# Designing a minibinder for Mini-ribonuclease 3

The target is Mini-ribonuclease 3 from unclassified Lachnospiraceae.

Target sequence: MEESRLRTYSPQTLAFLGDAVYSMHIRDYVVRTANCAAHKLHSKTIRYVSAKAQAQAIDAMREQLTEEEEDIFRRGMNTKTANSAKNASLEDYHKATGFEALVGWLHLKGEDERIVELVEKAIEINGKI

Starting binder, 68 residues: SYREEVLEFLENMDDQNIRDAAKAFRRYKRGELSREEFLRILDEKLEYAFETKAINFAYEQIMEMYNQ

In silico complex, binder last:
């Protein structure tokens, strides 16, 4: 995708896409690792794609982001709530949204190897199955 | 309160099903819906196996509030 066009997407649009991209990578990992009943695949997947799990992953890898990646993450994390620091659940949700915006942005740039790298770090942080 | 802040957030999310589920929880707390009516609406609006981050978050938060 052209760099100028990529800059026109809102963080919310990037996170909308990143939610699907991240989930696909996690489901690929879960299926390859655990050949089990479908309802067990769903519960294993939630371990990584919940707002809390994604917030923990991005917190642990944040210093490894490039300056440009950090900027996208911050734009996606930007919130309308003045009390996010007082509400841990909402804070996790906004961090997860920032992480998904980053993943969506990398996907539109065609940075597939970088996405895989971040997903592997997140799996290590949330714990391999 | 903390719980009210989350419920207000859910009521203003982009997903209509999430907004409807959050409003159903308010109606349940006000005595306008029975437990069975609320749980049926929750199941219909937030298909438990549907796994976007937003739907998962809404379900987990509403169930946490319901179980108090």
């Amino acid at each position: 995708m052209e760099e100028s066009r990529l800059r026109t997407y809102s963080p919310q649009t990037l996170a909308f896409l990143g939610d699907a991209v991240y989930s696909m990578h996690i489901r690929d990992y879960v299926v390859r690792t655990a050949n089990c009943a479908a309802h067990k695949l769903h519960s294993k997947t939630i371990r990584y794609v919940s707002a809390k799990a994604q917030a923990q992953a991005i917190d642990a890898m944040r210093e490894q982001l490039t300056e440009e990646e950090e900027d996208i993450f911050r734009r996606g994390m930007n919130t309308k709530t003045a009390n996010s620091a007082k509400n841990a659940s909402l804070e996790d949700y906004h961090k997860a949204t920032g992480f998904e915006a980053l993943v969506g942005w990398l996907h539109l740039k065609g940075e597939d190897e970088r996405i895989v790298e971040l997903v592997e770090k997140a799996i290590e942080i949330n714990g391999k199955i | 309160s903390y719980r009210e802040e989350v419920l207000e957030f859910l009521e203003n999310m982009d997903d209509q099903n999430i907004r409807d589920a959050a409003k159903a929880f308010r109606r349940y707390k006000r005595g306008e819906l029975s437990r069975e009516e609320f749980l049926r609406i929750l199941d219909e609006k937030l298909e438990y196996a549907f796994e976007t981050k937003a739907i998962n978050f809404a379900y987990e938060q509403i169930m946490e509030m319901y179980n108090q």

All structures and changes in binding here are computed predictions, unconfirmed by measurement.

## Phe57Trp

True or false: Phe57Trp boosts the binder's affinity? False; predicted affinity goes down, and the starting design remains the reference.

The binder's Phe57, in helix 4, rests against target Ser89, Leu90 and Tyr93. Tryptophan keeps these neighbours, reaches target Ala51 and hydrogen-bonds to Ser89, as binder Gln61 now does too. The added contacts don't explain the loss, though the larger ring may fit less comfortably.

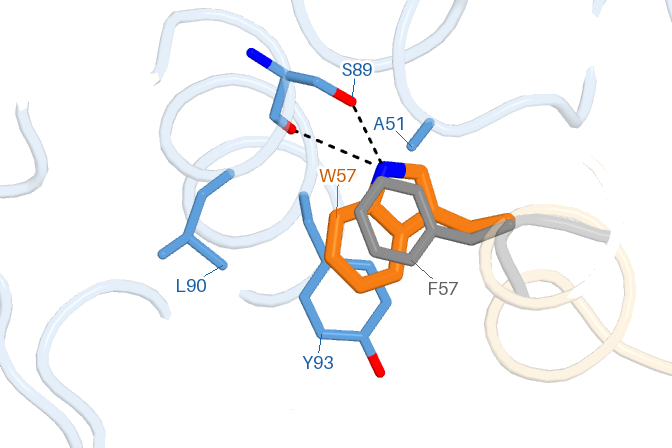
Phe57Trp beside target Ala51, Ser89, Leu90 and Tyr93, with the old side chain gray, the new one orange and target residues blue. Each close-up shows one of several predicted models, with close polar atoms joined by dashes; the text counts only contacts that most of the models share.

## Tyr2Glu and Thr52Arg

What happens if we go with Tyr2Glu and Thr52Arg? Predicted binding improves, and this mutant becomes the reference.

In helix 1, binder position 2 trades a hydrogen bond to target Ser89 for a backbone one with Asn87. In the loop before helix 4, Arg52 makes a backbone hydrogen bond with target Asp19, which threonine only grazes, although it also nears the target's like-charged Arg27. Binder Val6 takes over from Glu5 against target Leu90. Either replacement could be responsible.

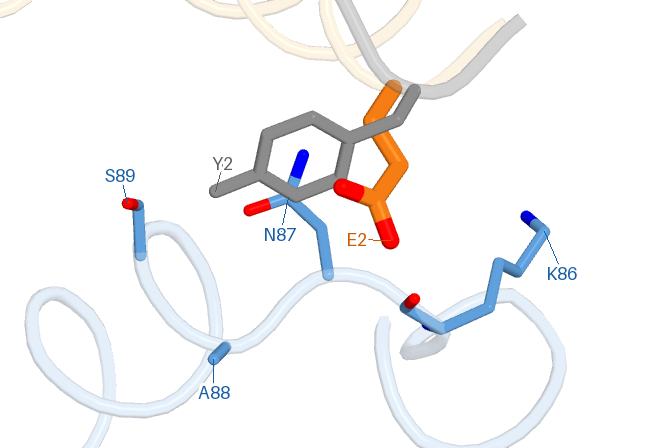
Tyr2Glu beside target Lys86, Asn87, Ala88 and Ser89.

## Val6Ala and Glu51Gln

Is it true that the Val6Ala, Glu51Gln mutant binds more poorly than the reference? Yes, it is predicted to bind far more poorly.

Alanine in helix 1 loses valine's hydrophobic contact with target Leu90. In helix 3, glutamine removes a negative charge near target Asp19 and Glu100, but gives up packing against Phe16 and Asp19. Binder Arg52 also loses its backbone bond. These losses plausibly outweigh any relief from repulsion.

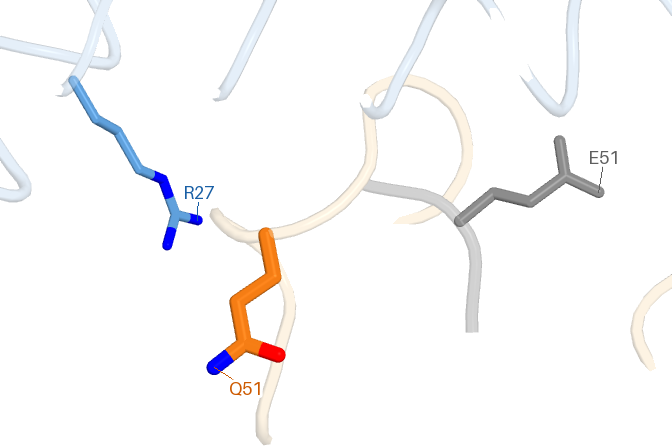
Glu51Gln near target Arg27, with the old binder laid onto the new pose.

## Met13Ile and Lys53Phe

What is the expected outcome of Met13Ile with Lys53Phe? Probably much diminished binding.

In the reference, the binder's loop residue Met13 touches target Tyr93. Binder Lys53, in helix 4, lies against target Ala51, Tyr93 and Ala96, hydrogen-bonds to Thr97 and forms a salt bridge with Glu100. The mutant cannot be placed reliably, so its contacts are unknown. Losing lysine's charged tip is a likely cause, but Met13Ile may contribute.

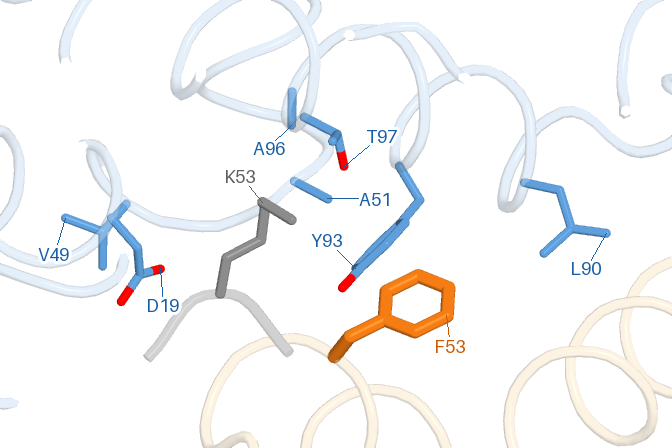
Lys53Phe laid onto the earlier pose, among target residues including Asp19, Ala51, Tyr93, Ala96 and Thr97.

## Phe57Met

Does the Phe57Met mutant bind less or more avidly than the reference? Far less avidly, the prediction says.

Methionine still meets target Leu90 and Tyr93 but loses Ser89, and binder Glu2 and Glu51 lose some packing too. A flexible hydrophobic chain seems a poor substitute for a flat, rigid ring.

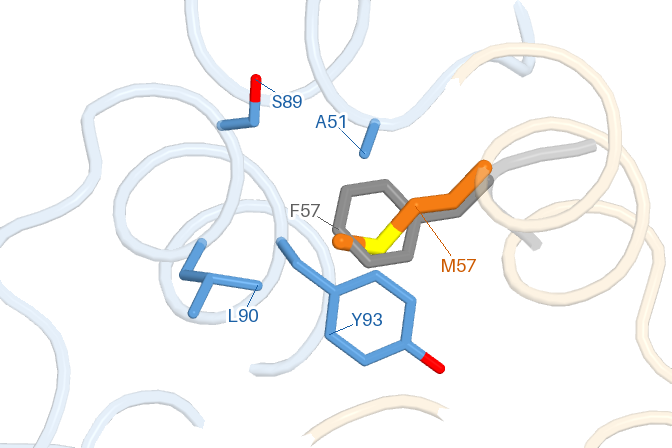
Phe57Met beside target Ala51, Ser89, Leu90 and Tyr93.

## Ala54Ser

How does the Ala54Ser mutant compare with the reference? It is predicted to bind more tightly, and becomes the new reference.

Near the start of binder helix 4, alanine only brushes target Tyr93, whereas serine settles against it. Binder Glu51 also loses its contacts with target Phe16 and the like-charged Asp19. Less repulsion or a subtle local adjustment could account for the gain.

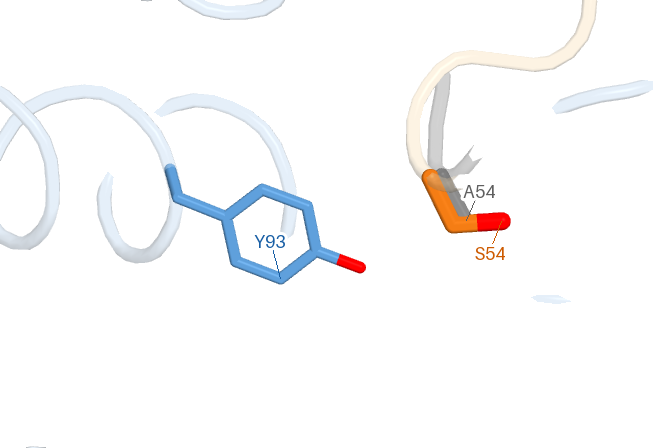
Ala54Ser beside target Tyr93.

## Phe57Val

True or false: Phe57Val raises affinity? False; computed affinity falls steeply.

The mutant has no dependable bound structure. Short, branched valine probably cannot cover target Ser89, Leu90 and Tyr93 as phenylalanine does, and it is also less at home in a helix.

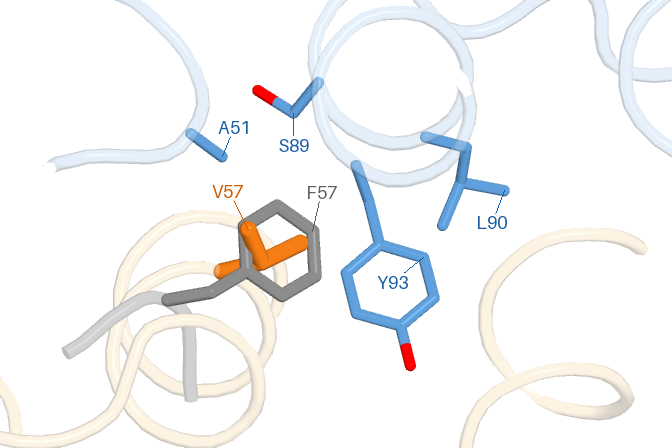
Phe57Val with target Ala51, Ser89, Leu90 and Tyr93.

## Ser54Pro and Ile55Leu

What happens to binding with Ser54Pro and Ile55Leu? It is predicted to improve, so both replacements join the reference.

The contacts don't explain this. Proline touches target Tyr93 more lightly than serine and only skims Asp19, while neither residue at binder position 55 holds a steady target contact. Proline often suits a helix's first turn, and leucine favors helices more than isoleucine does, so either might help shape helix 4.

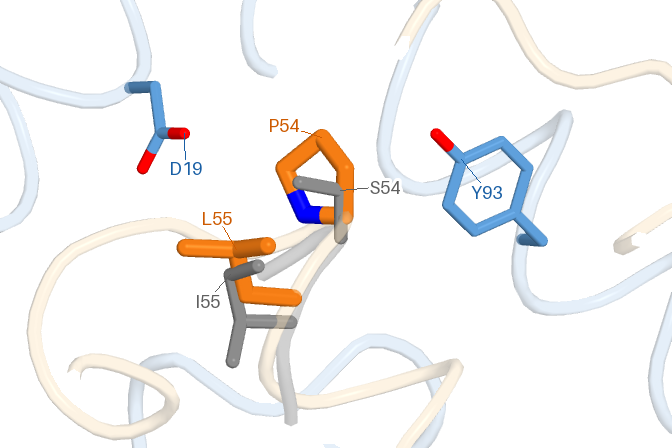
Ser54Pro and Ile55Leu with target Asp19 and Tyr93.

## Phe57Gly

Would a colleague be correct to think that Phe57Gly weakens binding? Yes, predicted binding is far weaker.

Glycine leaves no side chain to lie against target Ser89, Leu90 and Tyr93, and its flexibility may loosen helix 4. This is an inference, since the mutant's position on the target is uncertain.

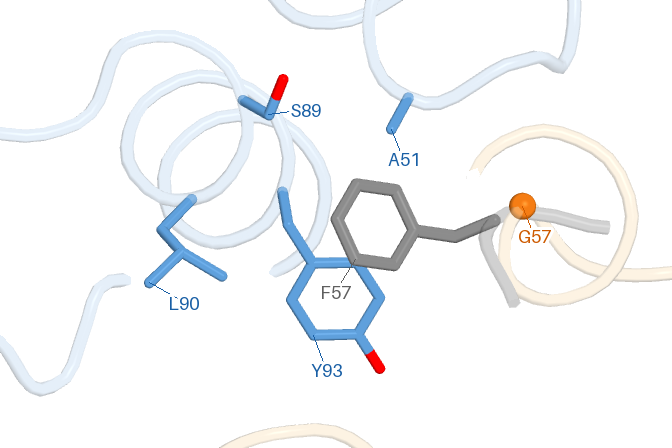
Phe57Gly laid onto the earlier pose, with target Ala51, Ser89, Leu90 and Tyr93.

## Glu2Leu

What should we expect from Glu2Leu? Predicted binding is about the same, and the reference keeps Glu2.

Leucine preserves the backbone hydrogen bond with target Asn87 and adds packing against Lys86 and Asn87. A backbone bond need not depend on a particular side chain, which may explain why such different residues fare alike.

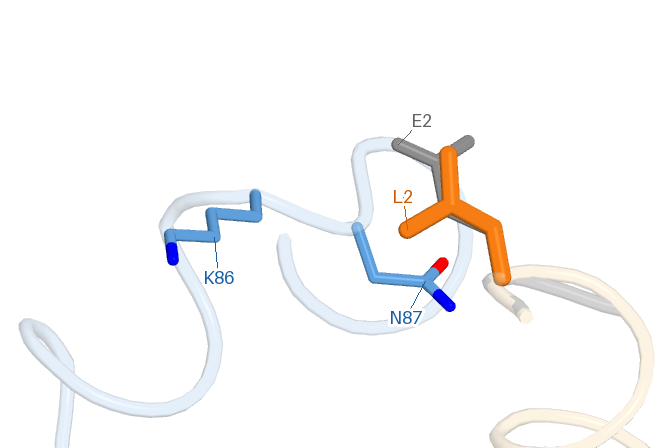
Glu2Leu beside target Lys86 and Asn87.

## Phe9Gln

Does Phe9Gln make the binder hold on less or more avidly? Less avidly, as modelled.

The binder's Phe9 reaches from helix 1 to target Leu90, Tyr93 and His94. Glutamine retains only Leu90, suggesting that a polar amide cannot replace a broad hydrophobic ring on this patch.

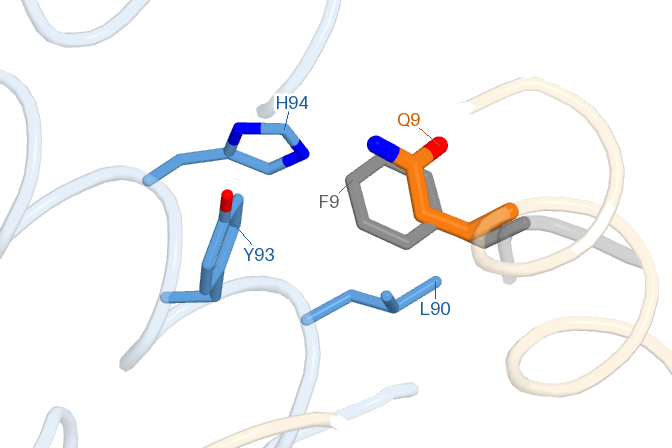
Phe9Gln beside target Leu90, Tyr93 and His94.

## Lys53Ala and Phe57Arg

How does a mutant carrying Lys53Ala and Phe57Arg bind? It is predicted to bind much more weakly than the reference.

No trustworthy complex emerges. Alanine cannot make lysine's salt bridge to target Glu100 or its hydrogen bond to Thr97, and arginine brings a charge to where phenylalanine meets target Leu90 and Tyr93. Both could hurt, and their shares cannot be separated.

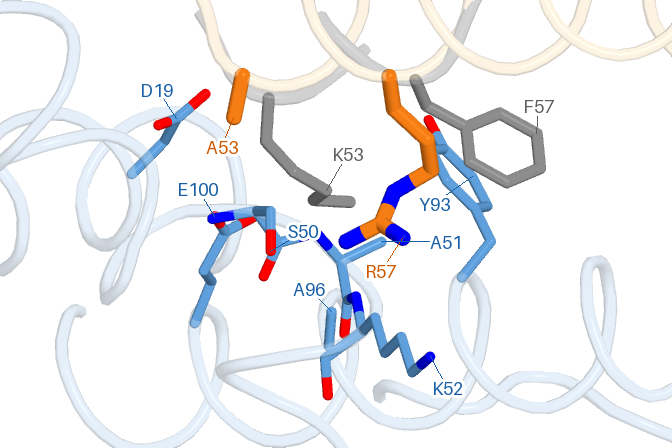
Lys53Ala and Phe57Arg laid onto the earlier pose, near target residues including Asp19, Ala51, Tyr93, Ala96 and Glu100.

## Phe9Leu and Phe57Leu

True or false: Phe9Leu with Phe57Leu increases affinity? False; predicted affinity drops sharply.

In the reference, both binder rings press against target Leu90 and Tyr93. The mutant's placement is unresolved, but the result suggests that hydrophobicity without the ring's shape is insufficient at one or both positions.

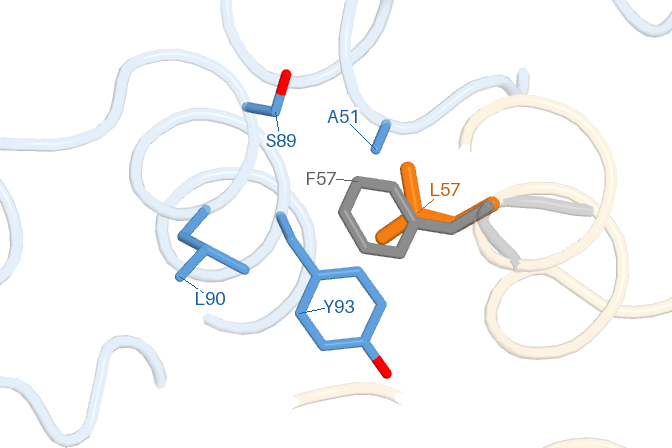
Phe57Leu laid onto the earlier pose, with target Ala51, Ser89, Leu90 and Tyr93.

## Arg52Tyr

What does Arg52Tyr do to binding? Very little; the prediction is roughly unchanged, so Arg52 stays.

In the current reference, this binder loop residue only grazes target Asp19. Tyrosine lies against both Phe16 and Asp19 of the target, a reminder that extra contact need not bring a benefit.

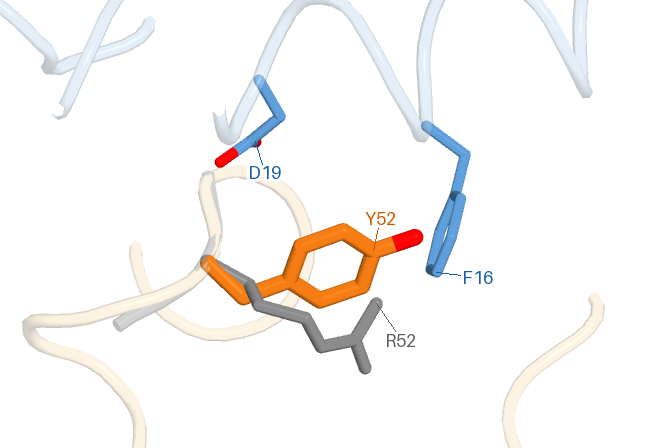
Arg52Tyr beside target Phe16 and Asp19.

## Phe9His and Glu60Gln

Is it true that Phe9His with Glu60Gln binds more poorly than the reference? Yes, and the predicted loss is large.

Histidine, like glutamine at binder position 9, keeps target Leu90 but loses Tyr93 and His94. In helix 4, Glu60Gln removes glancing contacts with target Ile46 and Ser50. The smaller, more polar ring is the likelier culprit, although neither replacement is tested alone.

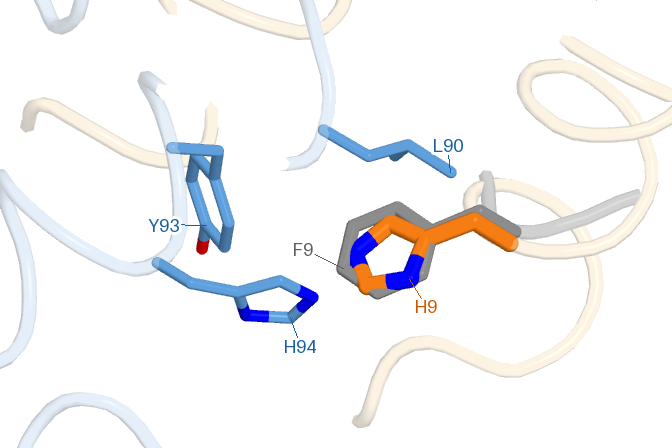
Phe9His beside target Leu90, Tyr93 and His94.

## Gln61Ala

What is the expected outcome of Gln61Ala? Probably diminished binding, so the reference stands.

The binder's Gln61, in helix 4, lightly touches target Ser89. Alanine makes no lasting contact, while binder Glu5 regains target Leu90. Such small shifts don't clearly explain the loss.

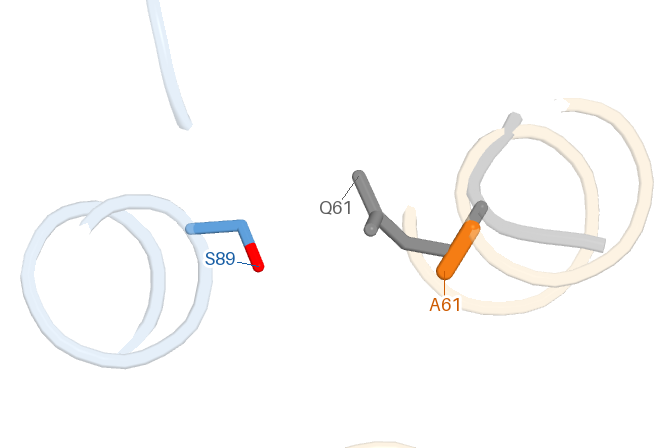
Gln61Ala near target Ser89.

## The best design

The best design is the reference established by Ser54Pro and Ile55Leu. Relative to the start, it carries Tyr2Glu, Thr52Arg, Ala54Pro and Ile55Leu. It is predicted to bind far better, with a confidently modelled interface.

Final sequence: SEREEVLEFLENMDDQNIRDAAKAFRRYKRGELSREEFLRILDEKLEYAFERKPLNFAYEQIMEMYNQ

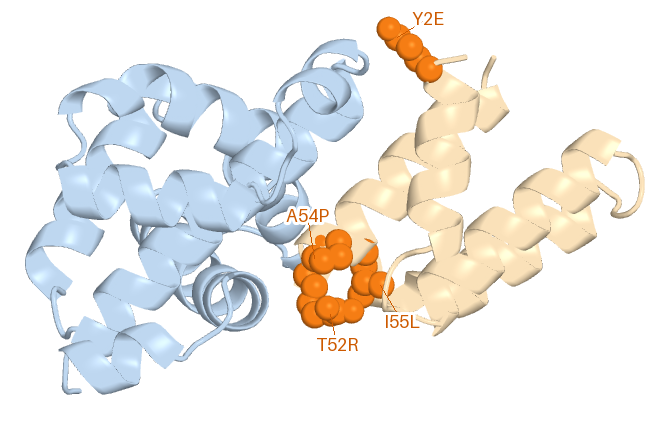
The whole final complex, with the target pale blue, the binder pale orange and side chains that differ from the start as orange spheres.

## What this target wants

The predictions favor phenylalanine at binder positions 9 and 57, covering the target patch around Leu90 and Tyr93, with binder Val6 and Met13 adding hydrophobic contact. They also favor keeping binder Lys53, whose long chain lies along target Tyr93 and whose charge pairs with Glu100, though it is only ever replaced alongside another residue. Binder Phe50 meets target His42 and Ile46 in the final complex, but its importance is untested.

The gains come around this core. Binder position 2 accepts glutamate or leucine, both with a backbone bond to target Asn87, and position 52 accepts arginine or tyrosine. At binder position 54, serine is favored over alanine, and proline paired with Leu55 does better still.

The predictions argue against a larger, smaller or more flexible side chain at binder position 57, a polar one at 9, trimming Gln61 to alanine, and combining Val6Ala with Glu51Gln. They favor keeping the two rings and the lysine intact while adjusting the residues around them.